# Side-chain edits in a minibinder against a JAB domain-containing protein

The binder covers a surface where nonpolar side chains from two helices meet a short strand and a long loop, with charged residues around the rim. The target is a JAB domain-containing protein from Candidatus Yanofskybacteria, possibly a single domain of it.

Target sequence: MGRVMMNLGNSKNARIVFEPKTFVEIMLAAMVCEVEVSGLAKIEKRDSIYVIHGEPIVFDQTCSLVKTTFDETAYLLWQEKMVLAGQENIIQEARLWWHSHVWSGVGLSDEDLSTMRLIGQDYDWWLAMVVNKRCQVYMELWRYRPEPLLRTLIREFEFTEKLSPSMLERLLKDNEERMSEIIKQKVKIVKPVKTSGNDDDD

Starting binder, 86 residues: KYYEFAFQTDDDDESVLEFPAGVSGKDIVRAFFARFPSQFNEDDLDELLASLDDEPLTKSQFTKVALLIQMFAIDARQRRRRRRRR

Backbone model:
């Protein structure tokens, strides 16, 4: 690659660190869901270290095979539920927005960019994550303040503990059915409806 | 027909290995290591191979095995990069 980049020296660059269980849960949600699915996850931020932890949050959502939309209504309803339950702190921590592309490559679409800019009206930073059924992962950290917006492509990330194949096997086995049940409960699948001019009724 | 194993190497290249349906977990690791021997040291490779078997994988099993291998590889790569930066 012939790219030339300014070297700004040792800045306090972001380190993204996952609890292994949380990462497996997000990837399982993408694996078991037949359509694109989205959710949030909690981040505990200490200085430049962003620890993604806990169970992913999957809203009630209506999804299709070809469109990922941040459902603002579902998000606001979820926020309201958290407030009524005395769990406002979770709203402030839930700053990882993850969503899946079924088999498509991973990256932020124009719609995703618009969503991330809207979020910046209320938050000083947010992490976006796109995954697919090929286990590809794309992440950007958006830091809105101080202006101007700083977008950082996250090319590597870490786990909170050393992994072993046996641990990973257990995480997959222990959580697959539970994630499948969550997806069935939360995600409604809508198939495209033909227009009346092209409706032959099968 | 074919299962796709997507991954990123130390050079940050995004790559795909195509395997015929029915490939085993051990065969995935062997093929991966044969092409990319720097991704694992000998102990990590031995541990990974010991955890997998030679049984043909269904598509669902392949995806879970692929995730397992990729997460283990990411962790191993991270540990290697931390040693270099110290």
């Amino acid at each position: 690659m012939g790219r030339v980049m300014m070297n700004l020296g040792n800045s306090k660059n972001a380190r993204i660190v996952f609890e292994p269980k949380t990462f497996v849960e997000i990837m399982l949600a993408a694996m078991v869901c037949e359509v694109e699915v989205s959710g949030l996850a909690k981040i505990e931020k200490r200085d430049s270290i962003y620890v993604i932890h806990g169970e992913p949050i999957v809203f009630d959502q209506t999804c299709s095979l070809v469109k990922t939309t941040f459902d603002e209504t579902a998000y606001l309803l979820w926020q309201e539920k958290m407030v009524l339950a005395g769990q406002e702190n979770i709203i402030q921590e839930a700053r990882l927005w993850w969503h899946s592309h079924v088999w498509s490559g991973v990256g932020l679409s124009d719609e995703d960019l618009s969503t991330m800019r809207l979020i910046g009206q209320d938050y000083d930073w947010w992490l976006a994550m796109v995954v697919n059924k090929r286990c590809q992962v794309y992440m950007e950290l958006w830091r809105y303040r101080p202006e101007p917006l700083l977008r950082t492509l996250i090319r590597e990330f870490e786990f909170t503990e050393k992994l072993s194949p046996s641990m990973l096997e257990r995480l997959l086995k222990d959580n697959e059915e539970r994630m499948s049940e969550i997806i069935k409960q939360k995600v409604k699948i809508v198939k495209p409806v033909k227009t009346s001019g092209n409706d032959d009724d099968d | 027909k074919y299962y796709e194993f997507a991954f990123q190497t130390d050079d940050d290249d995004e790559s795909v290995l195509e395997f015929p349906a029915g490939v085993s977990g051990k065969d995935i690791v062997r093929a991966f290591f044969a092409r990319f021997p720097s991704q694992f040291n000998e102990d990590d490779l031995d541990e990974l191979l010991a955890s997998l078997d030679d049984e043909p994988l269904t598509k669902s099993q392949f995806t879970k095995v692929a995730l397992l291998i990729q997460m283990f590889a990411i962790d191993a790569r991270q540990r290697r990069r931390r040693r270099r930066r110290r």

The binder's third helix makes most of the contacts, joined by its second helix and first two strands. Each mutant is built on and compared with the incumbent, the best design so far. All structures and binding effects here are computed and have yet to be tested experimentally.

## 1. Position 71

Applied to the starting design, M to Y at position 71 is predicted to disfavor binding strongly. The binder's M71 lies in a nonpolar pocket formed by target F23, V24, F159, L163 and L168. The mutant has no reliable placement, perhaps because a rigid ring cannot adapt to the pocket as methionine does.

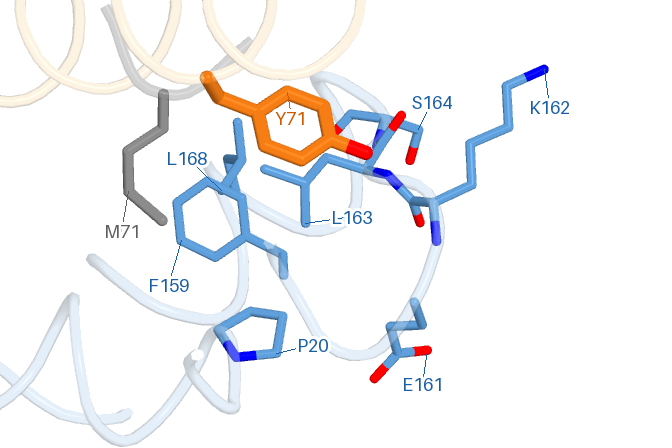
M to Y at position 71, overlaid on the earlier pose near target F159, L163 and L168, with the old side chain gray, the new one orange and the target blue. Each close-up shows one of several predicted models, with close polar atoms joined by dashes; only those that persist from model to model count as bonds in the text.

## 2. Positions 71, 74 and 75

In the calculation, M to F at position 71, I to F at 74 and D to S at 75 appear to compromise binding severely. In the incumbent, I74 rests against target F157 and F159, and D75 hydrogen-bonds to the backbone of target L163. No dependable pose emerges. Two added rings may crowd the site, but the edits cannot be judged separately.

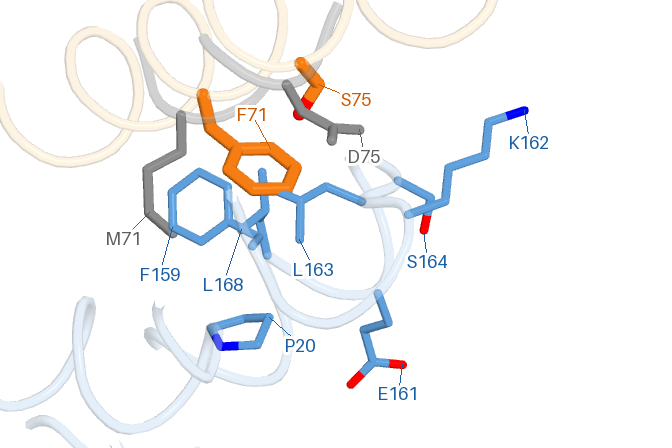
M to F at position 71 and D to S at 75, overlaid on the earlier pose near target F159 and L163.

## 3. Position 71

With M to R at position 71, the binder is expected to bind less avidly. It adopts a different pose, in which R71 has no lasting target contact. Arginine is flexible, but its charge is probably costly to bury in methionine's pocket.

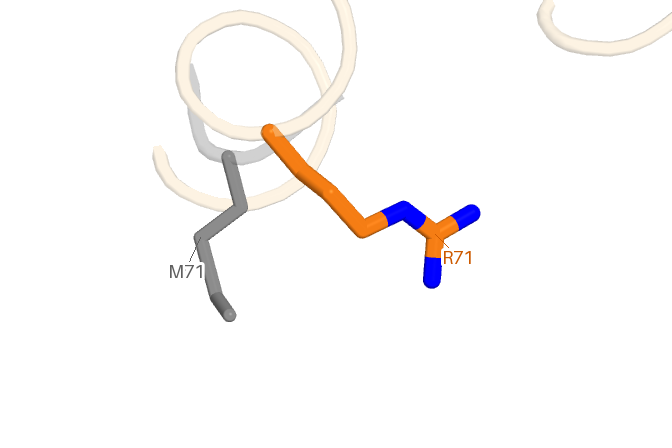
M to R at position 71, with the old binder overlaid on the new pose and no target residue near enough to draw.

## 4. Positions 64, 67 and 82

Carrying K to R at position 64, L to V at 67 and R to H at 82, the modelled complex appears far less stable. The incumbent's K64 and R82 form salt bridges with target E176 and E158, while its L67 contacts target M27, M31 and C135. The mutant sits differently, and none of the replacements engages the target consistently.

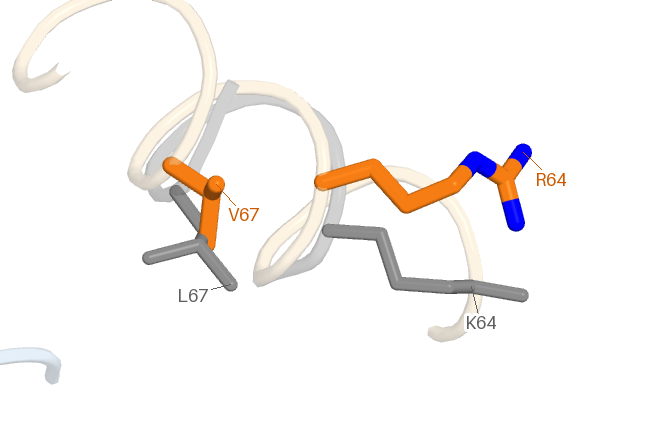
L to V at position 67 and K to R at 64, with the old binder overlaid on the new pose and no target residue within drawing range.

## 5. Position 70

The prediction for Q to S at position 70 suggests poorer binding. The binder's Q70 only grazes target R134 and C135. The shorter serine loses that contact, and binder F72 also leaves target L163, so the cost may be partly indirect.

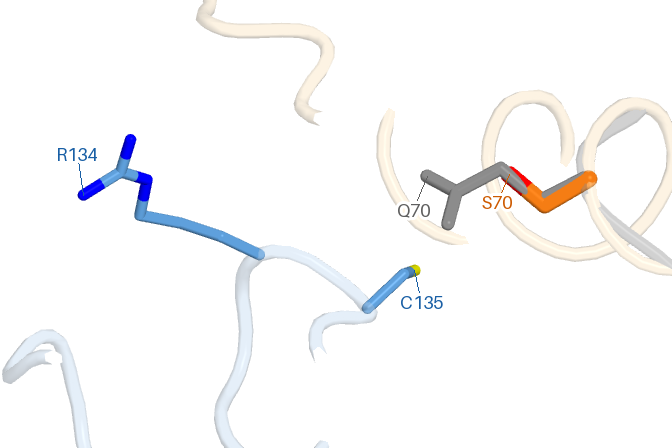
Q to S at position 70, with target R134 and C135.

## 6. Position 48

According to the prediction, L to A at position 48 makes the binder much worse at holding the target. Leucine, on the second helix, presses against target P165, which alanine scarcely reaches. The pose shifts: binder A66 meets target C135, but binder S51, K64 and L68 lose packing against target P165, E176 and E169, respectively. Leucine's bulk may help seat both helices.

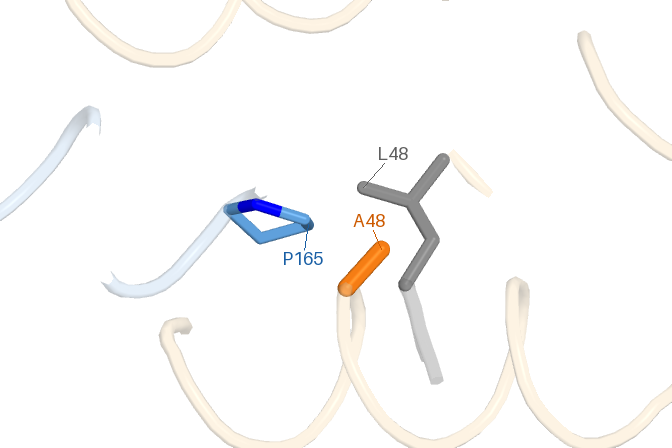
L to A at position 48, with target P165.

## 7. Position 68

Applied to the incumbent, L to Y at position 68 strongly disfavors predicted binding. The binder's L68 fits against P165, L168 and E169 on a target helix. The mutant cannot be placed with confidence, and its ring may suit this surface less well than a compact aliphatic group.

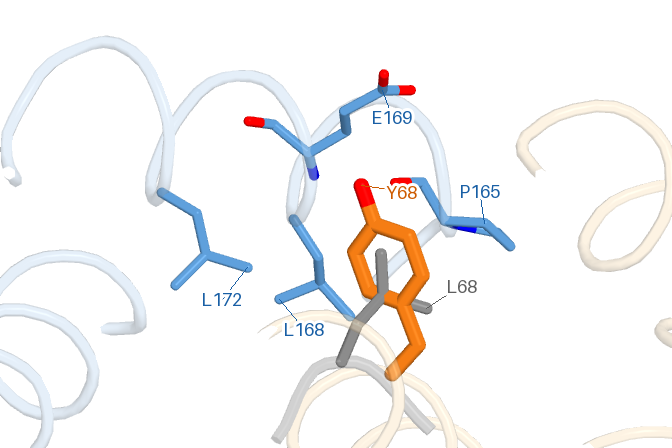
L to Y at position 68, overlaid on the earlier pose near target P165, L168, E169 and L172.

## 8. Positions 53, 68 and 70

In the calculation, D to S at position 53, L to I at 68 and Q to S at 70 appear neutral together. Position 53, in a loop, stays clear of the target. The binder's I68 keeps leucine's partners and adds target L172, while S70 disengages and K64 stops packing against target E176. Since serine at 70 is unfavorable alone, another edit may compensate, plausibly the isoleucine.

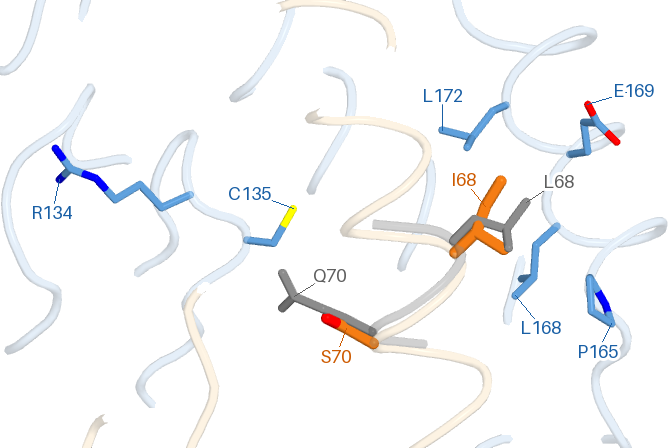
L to I at position 68 and Q to S at 70, with target R134, C135, P165, L168 and L172.

## 9. Positions 72, 78 and 82

With F to Q at position 72, Q to M at 78 and R to N at 82, the binder is expected to bind far less avidly. Its F72 covers target L163, S164 and P165. In a shifted pose, Q72 instead hydrogen-bonds to the L163 backbone and contacts P165 and L168. Binder residue 78 moves from target E158 to E156, and N82 gives up the E158 salt bridge. The new hydrogen bond apparently cannot offset the combined losses.

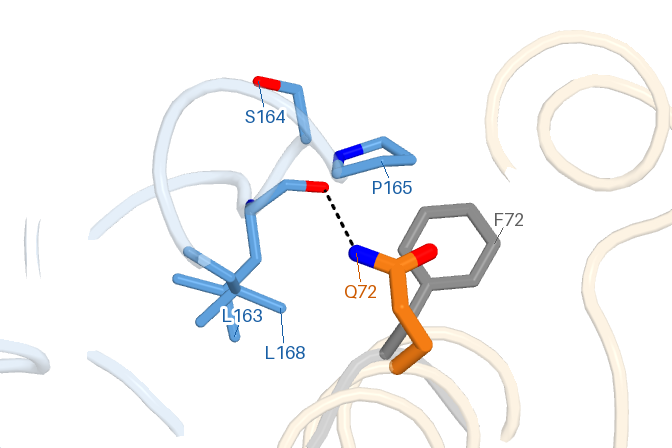
F to Q at position 72, with target L163, S164, P165 and L168.

## 10. Position 82

Carrying R to K at position 82, the modelled complex appears about as stable as the incumbent's. Both side chains pair with target E158 and lie near the like-charged target R15, so either cation seems to serve. The incumbent keeps arginine.

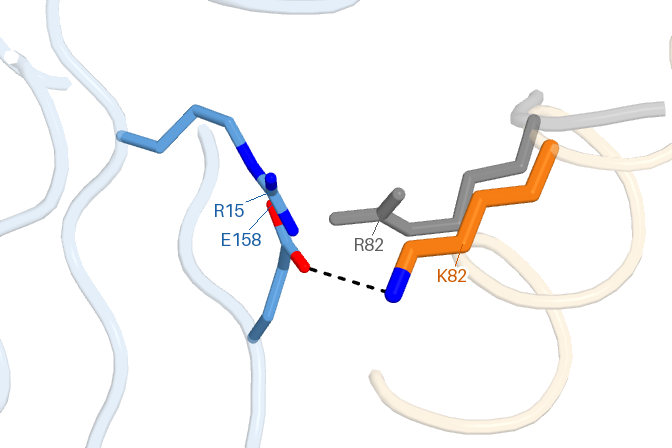
R to K at position 82, with target R15 and E158.

## 11. Positions 6, 64 and 81

The prediction for A to N at position 6, K to H at 64 and R to N at 81 suggests much poorer binding. The incumbent's A6, on the first strand, touches target Q136, and its K64 and R81 pair with target E176 and E156. Removing both positive charges may contribute, though the mutant's pose is too uncertain to tell.

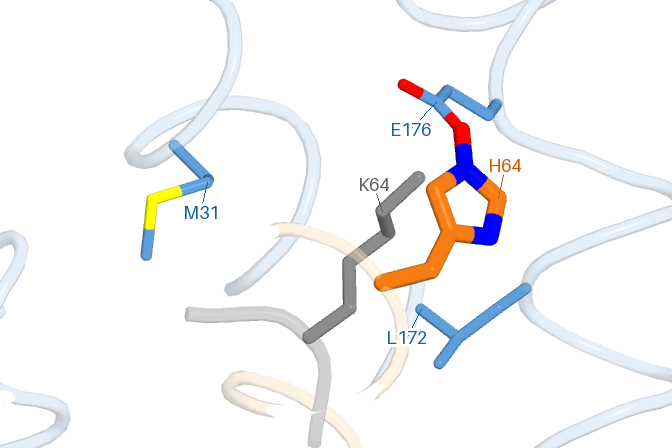
K to H at position 64, with target M31, L172 and E176.

## 12. Positions 6, 59 and 63

According to the prediction, A to R at position 6, K to V at 59 and T to Q at 63 make the binder much worse at holding the target. The original residues contact target Q136, W103 and M31, respectively. With no trustworthy pose for the mutant, the contacts cannot show which edit is responsible.

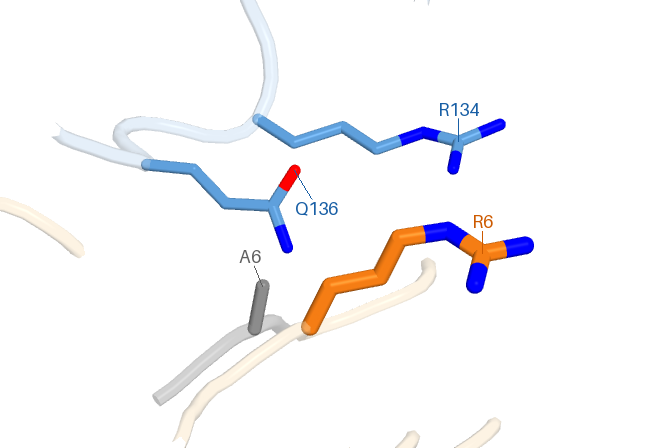
A to R at position 6, overlaid on the earlier pose near target R134 and Q136.

## 13. Position 63

Applied to the incumbent, T to Q at position 63 is predicted to favor binding. Glutamine keeps the contact with target M31 and adds a hydrogen bond to the backbone of target K133, probably through its longer reach. Binder E4 also packs against target R134, although binder D12 nears the like-charged target E156. This mutant becomes the incumbent, and it suggests that the preceding loss involves position 6 or 59.

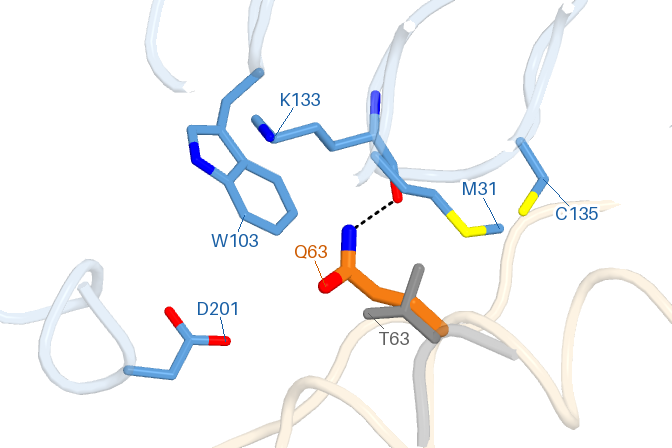
T to Q at position 63, with target M31, W103, K133 and C135.

## 14. Positions 51, 67 and 81

In the calculation, S to A at position 51, L to Q at 67 and R to E at 81 appear to compromise binding severely. The incumbent's S51 touches target P165, L67 covers a nonpolar patch, and R81 pairs with target E156. No reliable pose is found. An amide on that patch and an acid facing E156 are both plausible liabilities.

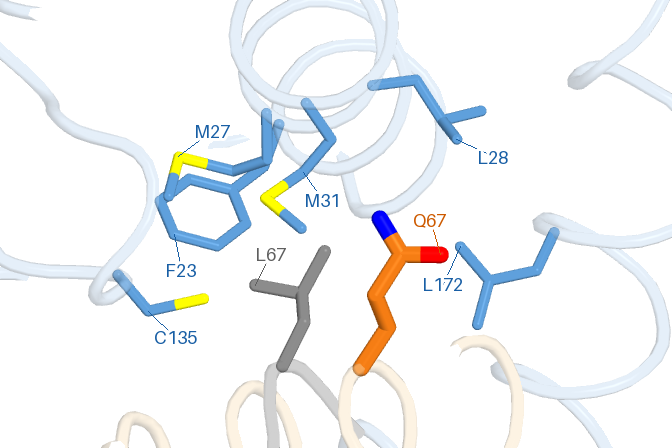
L to Q at position 67, with target M27, M31 and C135.

## 15. Positions 60, 63 and 75

With S to P at position 60, Q to V at 63 and D to E at 75, the binder is expected to bind far less avidly. Proline loses serine's faint contact with target E176 and may distort the third helix. Valine retains target M31 but cannot make the hydrogen bond to K133. Glutamate keeps the bond to target L163 and adds contacts with F159 and K162, yet the pose shifts and binder A6 moves from target Q136 to R134.

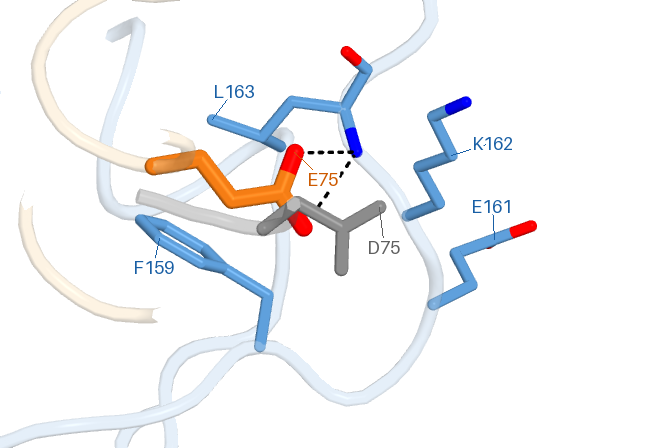
D to E at position 75, with target F159, E161, K162 and L163.

## 16. Positions 51, 68 and 78

Carrying S to V at position 51, L to I at 68 and Q to A at 78, the modelled complex appears more stable. The binder's V51 extends from target P165 to S166, I68 again adds target L172, and A78 still touches target E158. Broader nonpolar coverage may outweigh binder K64's lost packing against target E176, though no edit is isolated. All three pass into the new incumbent.

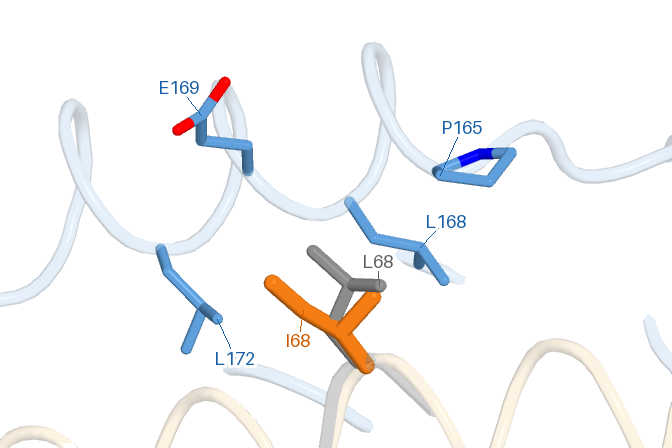
L to I at position 68, with target P165, L168, E169 and L172.

## 17. Position 68

The prediction for I to Y at position 68 suggests much poorer binding. Tyrosine hydrogen-bonds to the backbone of target P165 but gives up L172. Binder V51 and F72 lose target S166 and L163, while binder K64 and F72 gain packing against target E176 and L168. As in mutant 7, the ring seems a poor fit.

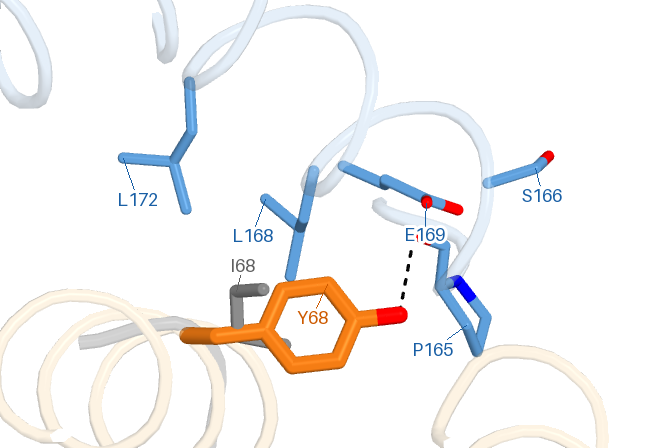
I to Y at position 68, with target P165, S166, L168, E169 and L172.

## 18. Position 4

According to the prediction, E to R at position 4 makes the binder no better or worse at holding the target. A salt bridge with target R134 gives way to a like-charge pairing. Binder Q70 leaves target C135, and binder R79 no longer has a like-charge approach to target K162. The contacts do not clearly explain the tolerance, and the incumbent keeps glutamate.

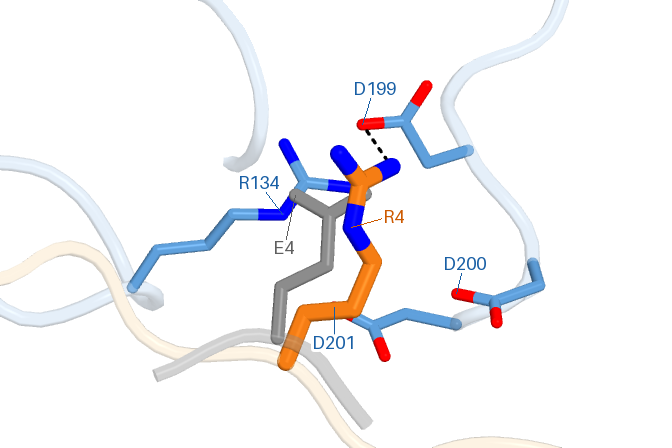
E to R at position 4, with target R134, D199, D200 and D201.

## The resulting design

Mutant 16 is the best overall, with a confidently modelled interface and far better predicted binding than the start. It carries S to V at position 51, T to Q at 63, L to I at 68 and Q to A at 78.

Final sequence: KYYEFAFQTDDDDESVLEFPAGVSGKDIVRAFFARFPSQFNEDDLDELLAVLDDEPLTKSQFQKVALIIQMFAIDARARRRRRRRR

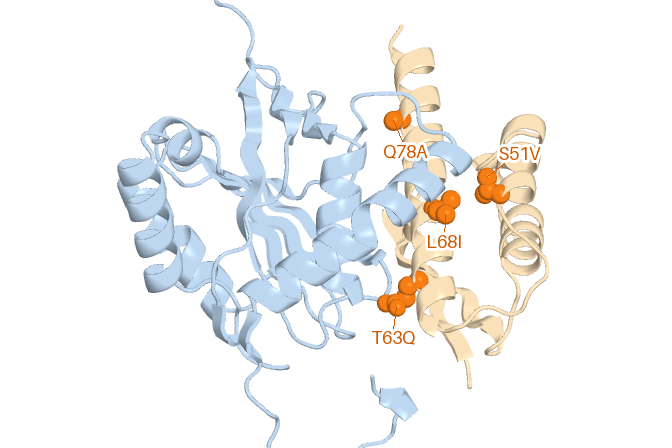
The final complex, with the target pale blue, the binder pale orange and the side chains that differ from the start as orange spheres.

## What the predictions favor

The predictions favor a nonpolar core on the binder's third helix. Flexible methionine at 71 suits the pocket between target F23, V24, F159, L163 and L168, and isoleucine or leucine at 68 suits the target helix beginning at P165. Leucine at 48 supports this core from the second helix, where valine at 51 also fits. Binder L67, F72 and I74 complete the core, although they are only ever replaced alongside other edits.

At the edges, glutamine is preferred to threonine at 63, where it reaches the backbone of target K133, and to serine at 70. The best design also keeps binder D75 bonded to the backbone of target L163, with cations at 64, 81 and 82 facing target E176, E156 and E158. Lysine can replace arginine at 82, and the salt bridge at position 4 appears dispensable.

The clearest edits to avoid are tyrosine at 68 or 71, arginine at 71 and alanine at 48. A new hydrogen bond appears useful when existing packing survives, and insufficient when that packing is disturbed.